Biochemist: The target is flagellar assembly protein FliH from Terriglobia: MAEALRAFAQKTNEYYSRAEIELVHLALAIAAKILHREAQVDRMLVAALVKVAMEKLQHGTTATVRVRPEEVGDWNRYFEGNANREIRLEVKADPLVEAHNCILETELGTTELGLDAQLKEIEQGFFDLLAQRPDQK

The starting binder is: SPLVAAAAIAIIGDAITILLRALAERGGERGSEERRRRLKKEAEQIDRFFDKAKERLENPKQKEFLERDQRQLREAMRQ

Backbone model:
């Protein structure tokens, strides 16, 4: 009797929590579709994202960007035309890097950049929002 | 639920902010200006959804999170 009511309430809460998670995953899938579609239309969109990210680096930093082998030429041309004279940048081929992604290496460490990294940041923002609940404990 | 709606709005808004920043950086490429202009119109609608989502939230820290994301979107629209 009391156990049945508690079990019902628990399963109802689990259902709503599951539905909320699925709606968030749908929003993330829509965001992913939008970003990937734009990257298909503009082959240098990801390189532009990396350039924005590099503006946060300290002056004089040496950085290596690893991209797919077939993208190296396009990336070299992009950064030759858009050089940040305060950052030394080298582009290297890495066949293990997936399309629309890249790996940035600096003396401070290695960081994944590109569309998947941006989507992970967006997802982390959702978890940060949930952490602001006053009664989460 | 208000939190789920806020999360969905923030996720889409963050994606649009990323695109607006990238398209601003790509400003010399053909077609990027038109795509950015159209995206700004979508961003204006998302901005209104941020306002509505903030009204429905009761937790001040959740509101502050949305205000921060909304501010970033508005800055990206100005570029």

All structures and binding effects here are computed, not measured.

Trial 1 is E25W+K61Y. Binder E25 touches target A48, K51 and V52, forming a salt bridge with K51 but lying near like-charged E55. Binder K61 touches target Q132. Would this variant improve on the start?

Structural biologist: No, it is a large predicted setback. No reliable binding arrangement emerges, so neither aromatic replacement can be singled out.

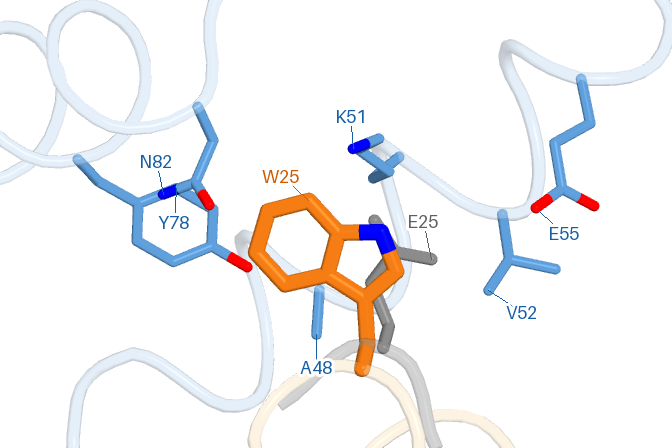
E25W near target K51, V52 and E55, with the old side chain gray, the new one orange and target residues blue. Only one of the repeated predictions is pictured each time, with dashes for its possible hydrogen bonds; only those that persist from model to model count as bonds in the text.

Biochemist: Trial 2 is S1K+L3Q. S1 hydrogen-bonds to target E20, and L3 rests against target L129, L130 and R133. Does the variant hold on as well?

Structural biologist: No, far less well in the model, and its placement is uncertain. Polar glutamine may suit those leucines poorly, though S1K could also contribute.

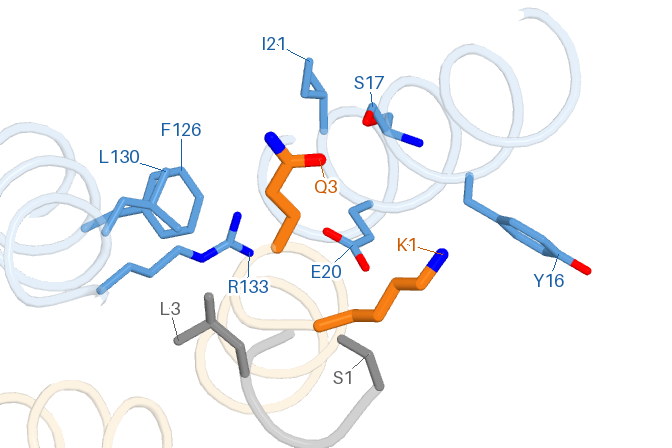
S1K+L3Q, overlaid on the earlier pose, near target E20, L130 and R133.

Biochemist: Trial 3 is V4H. The valine touches target E20 and L23. Does this damage binding?

Structural biologist: It does; predicted binding suffers badly, with no dependable pose. Histidine is probably too bulky or polar beside L23.

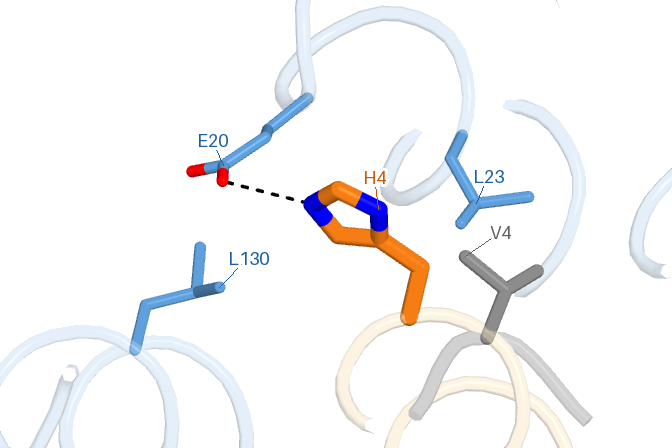
V4H near target E20, L23 and L130.

Biochemist: Trial 4 is A7V+E25R. A7 touches target F126, and E25 sits by target K51 and E55. Is affinity lost?

Structural biologist: No, predicted affinity rises, making this the best design so far. V7 reaches target L130 as well as F126. R25 trades the K51 salt bridge for one with E55 and adds a backbone hydrogen bond with target Y78. Fuller hydrophobic packing and relief of charge repulsion could both help.

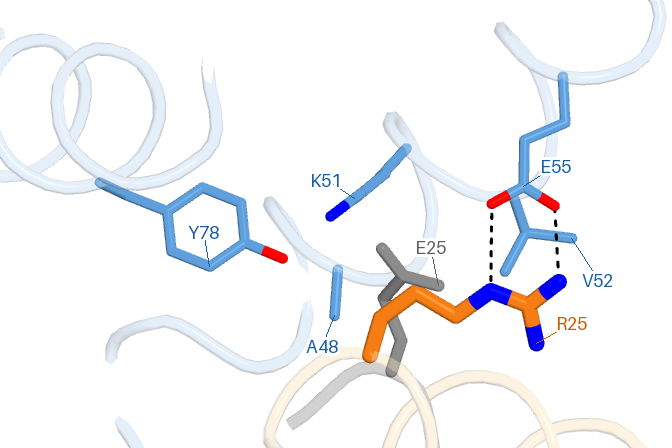
E25R near target K51, E55 and Y78.

Biochemist: Trial 5 is A22M+R35N. A22 nestles against target L45 and L49, while R35 forms salt bridges with target E38 and D42. Should this replace the best design so far?

Structural biologist: No, the prediction is far worse. M22 finds no new partners, N35 only grazes the acidic patch, and R25 loses its Y78 bond. Lost charge pairing or crowding could be responsible.

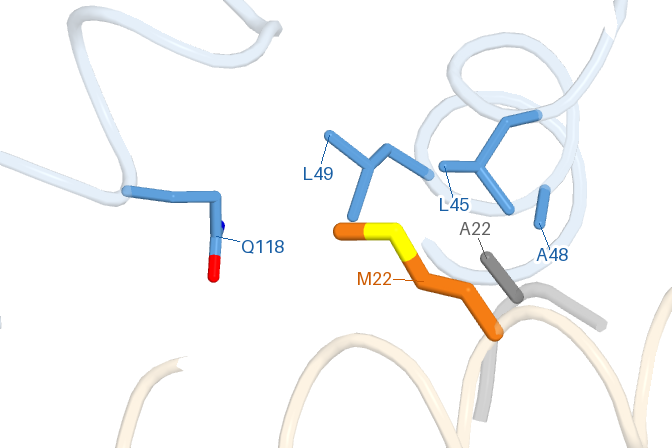
A22M near target L45, A48 and L49.

Biochemist: Trial 6 is V7L+R25E. V7 touches target F126 and L130; R25 pairs with target E55 and Y78. Is the grip maintained?

Structural biologist: No, it is predicted to weaken. L7 adds target L129, but E25, although paired with K51 again, lacks the Y78 bond and faces E55. That repulsion may outweigh any added packing.

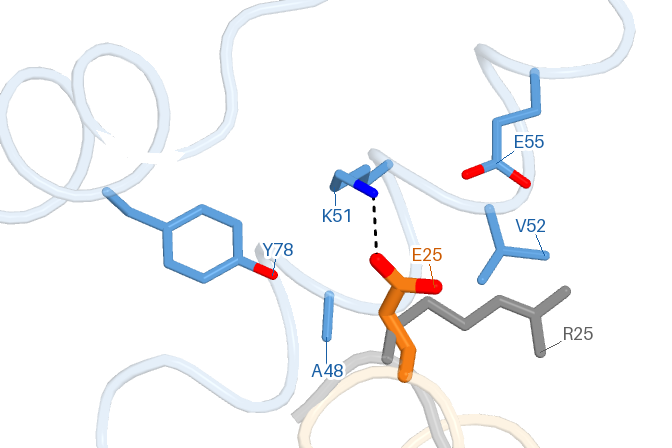
R25E near target K51, E55 and Y78.

Biochemist: Trial 7 puts V4H into the best design so far, where V4 still touches target E20 and L23. Does binding suffer?

Structural biologist: It does, severely, in the prediction. Again no trustworthy pose emerges, so the mutations at 7 and 25 apparently cannot compensate.

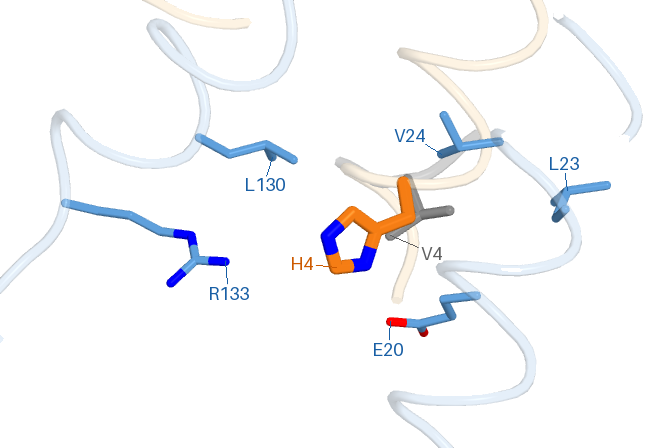
V4H near target E20, L23 and V24.

Biochemist: Trial 8 is E29D. This binder loop glutamate lies near target D42, also negative. Does the variant lose affinity?

Structural biologist: No, it gains predicted affinity and becomes the best design so far. D29 has no persistent target contact, and binder R35 picks up target V41. The shorter side chain probably keeps its charge farther from D42.

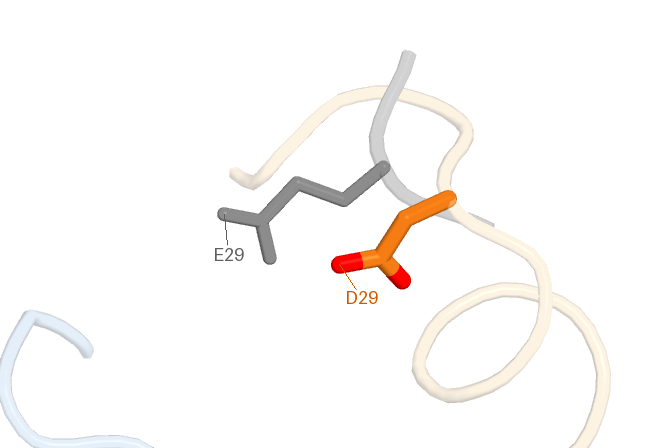
E29D, with no target residue close enough to draw.

Biochemist: Trial 9 is A22L+R25Q. A22 touches target L45 and L49, and R25 bridges to target E55. Would adopting these be an improvement?

Structural biologist: No, the model shows a major setback. L22 adds target A48, but Q25 retains only target V52, losing the salt bridge and the Y78 bond. Neutral glutamine, a crowded leucine or both may explain it.

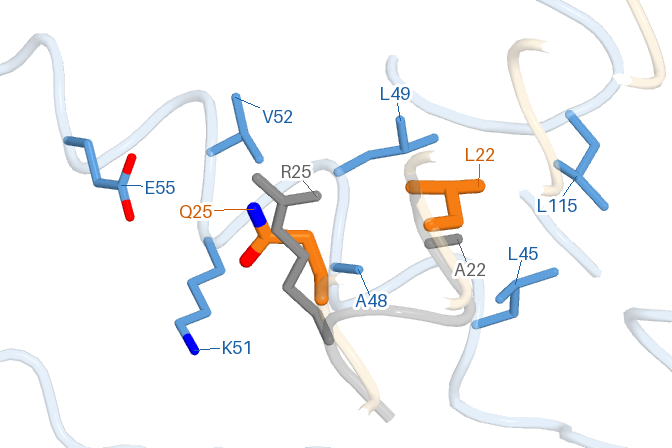
A22L+R25Q near target L45, A48, L49, V52 and E55.

Biochemist: Trial 10 is A5P+K61R. A5 has no lasting target contact, and K61 now touches target K137. Does it hold on as well?

Structural biologist: Yes, and even better by prediction, so it becomes the best design so far. P5 only brushes target L23, and R61 has no stable partner. These contacts do not explain the gain.

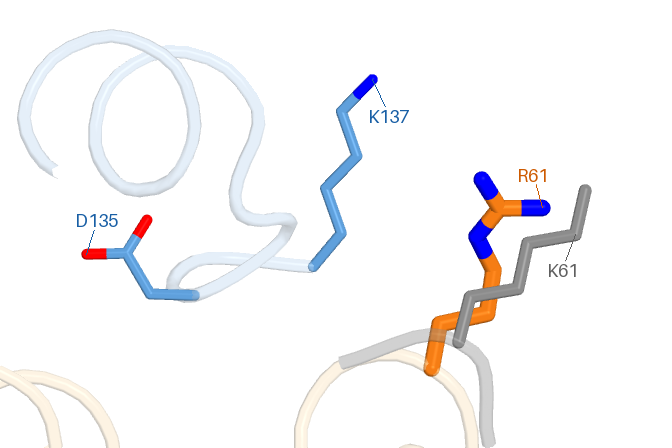
K61R near target D135 and K137.

Biochemist: Trial 11 is L19Y. The leucine lies against target I34, L35, E38 and L45. Is binding damaged?

Structural biologist: Yes, predicted binding suffers greatly, and no convincing complex forms. This mostly hydrophobic site probably cannot accommodate tyrosine's rigid ring and hydroxyl.

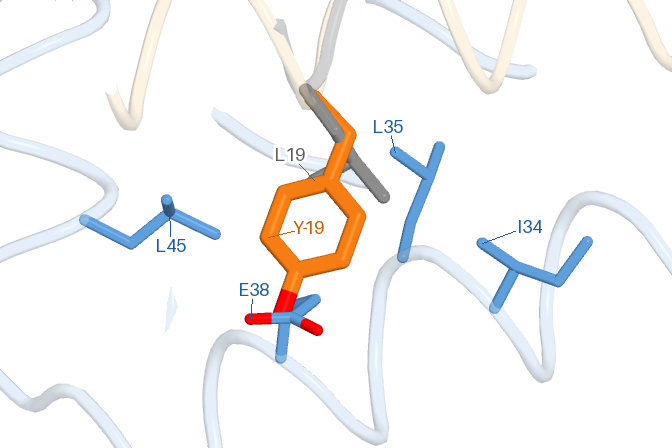
L19Y, overlaid on the earlier pose, near target I34, L35, E38 and L45.

Biochemist: Trial 12 is V4I+R25E. V4 touches target E20 and L23, and R25 pairs with target E55. Does affinity drop?

Structural biologist: Yes, predicted affinity falls. I4 adds target V24, while E25 again sits beside E55 without the Y78 bond. Trial 6 shares R25E and also declines, which casts suspicion on it without isolating it.

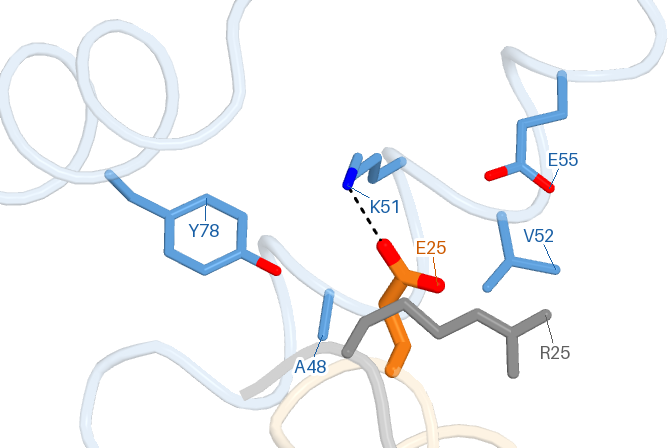
R25E near target K51, V52 and E55.

Biochemist: Trial 13 is A8D+L19F. A8 touches target L23, and L19 sits by target I34, L35 and L45. Would this beat the best design so far?

Structural biologist: No, it is predicted to be much worse, with no credible pose. A charge against L23 could be costly, as could another aromatic ring at 19.

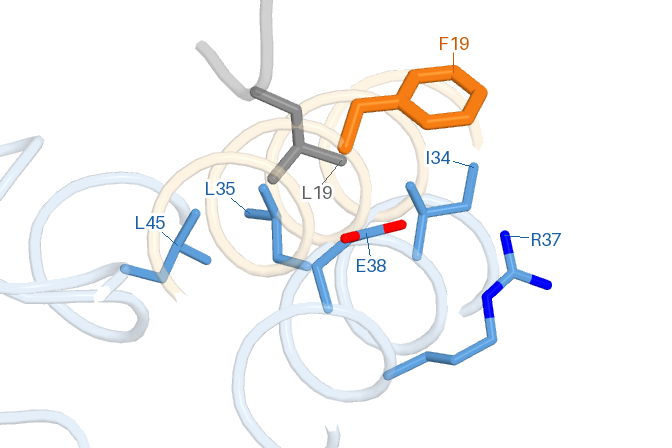
L19F, overlaid on the earlier pose, near target I34, L35 and L45.

Biochemist: Trial 14 is D14E+A22V. D14 lies against target I122 and F126, and A22 against target L45 and L49. Does it bind as well as before?

Structural biologist: No, the modelled hold is far weaker. E14 loses F126, V22 adds target A48, and binder I18 and R25 lose target L35 and the Y78 bond, respectively. Each larger residue at 22 accompanies a steep decline, suggesting tight space, though always alongside another mutation.

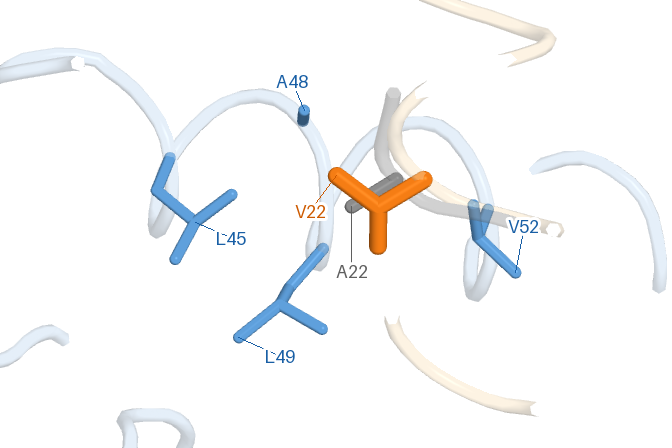
A22V near target L45, A48 and L49.

Biochemist: Trial 15 is V4N, again beside target E20 and L23. Does it harm binding?

Structural biologist: It does; predicted binding falls sharply. N4 scarcely reaches either residue, and binder L3 and V7 lose target L130. Asparagine is close to valine in size, so together with histidine it suggests this spot needs a nonpolar side chain.

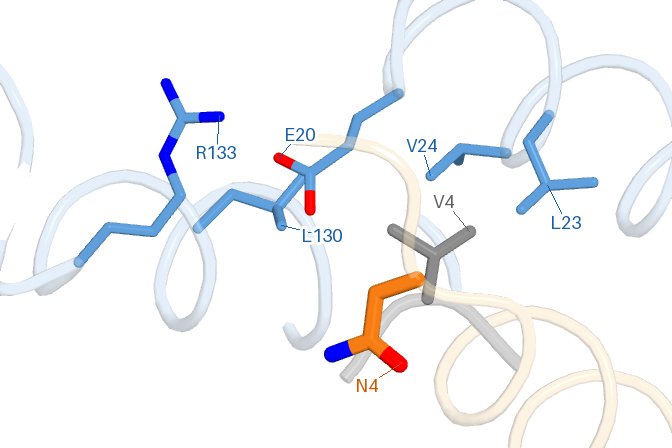
V4N near target E20, L23 and L130.

Biochemist: Trial 16 is I11M+R25Q. I11 sits among target A27, L28, I122 and F126, and R25 pairs with target E55. Is affinity lost?

Structural biologist: Yes, heavily, according to the model, which finds no reliable placement. Flexible methionine may fit less snugly than isoleucine, but glutamine also removes the positive charge at 25.

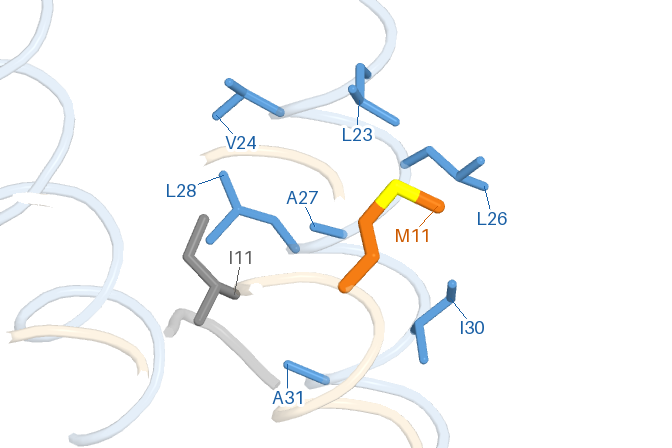
I11M, overlaid on the earlier pose, near target A27, L28 and I30.

Biochemist: Trial 17 is L23V+R26M. Binder L23 skims target E38, D42 and L45. R26 touches target M44 and A48 and forms a salt bridge with D42. Would switching be an improvement?

Structural biologist: No, it is a large predicted step back. V23 has no consistent contact, and M26 touches target D42 and L45 but cannot form the salt bridge. That loss is a plausible cause, though L23V may contribute.

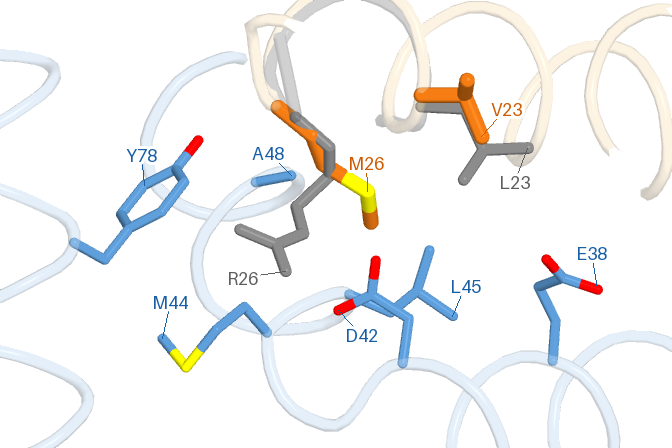
L23V+R26M near target D42, M44 and L45.

Biochemist: Which design is best overall?

Structural biologist: The trial 10 design, carrying A5P+A7V+E25R+E29D+K61R. It is predicted to bind far better than the start, with a confidently modelled interface.

Its sequence is: SPLVPAVAIAIIGDAITILLRALARRGGDRGSEERRRRLKKEAEQIDRFFDKAKERLENPRQKEFLERDQRQLREAMRQ

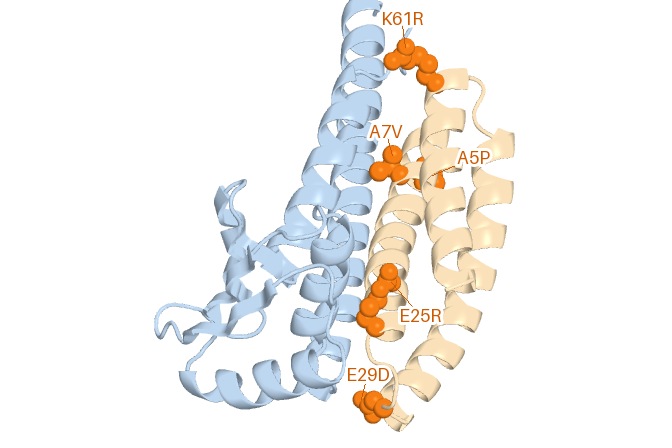
The final complex, with the target pale blue, the binder pale orange and side chains that differ from the start as orange spheres.

Biochemist: What does this target want from a binder?

Structural biologist: The predictions favor a largely aliphatic face on the binder's first helix. L3 and V7 cover target L130, V4 and A8 meet target L23, I11 and I18 lie against target I122, and L19 fits among target I34, L35 and L45. Small alanine appears to suit position 22.

They also favor positive charge facing the target's acidic residues: R25 for E55, R26 for D42, and R35 for E38 and D42. At 29, aspartate is preferred to the longer glutamate.

The clearest things to avoid are polar residues at 4 and tyrosine at 19. Paired mutations argue more tentatively against phenylalanine at 19, enlarging 22, or replacing those arginines with neutral or acidic side chains.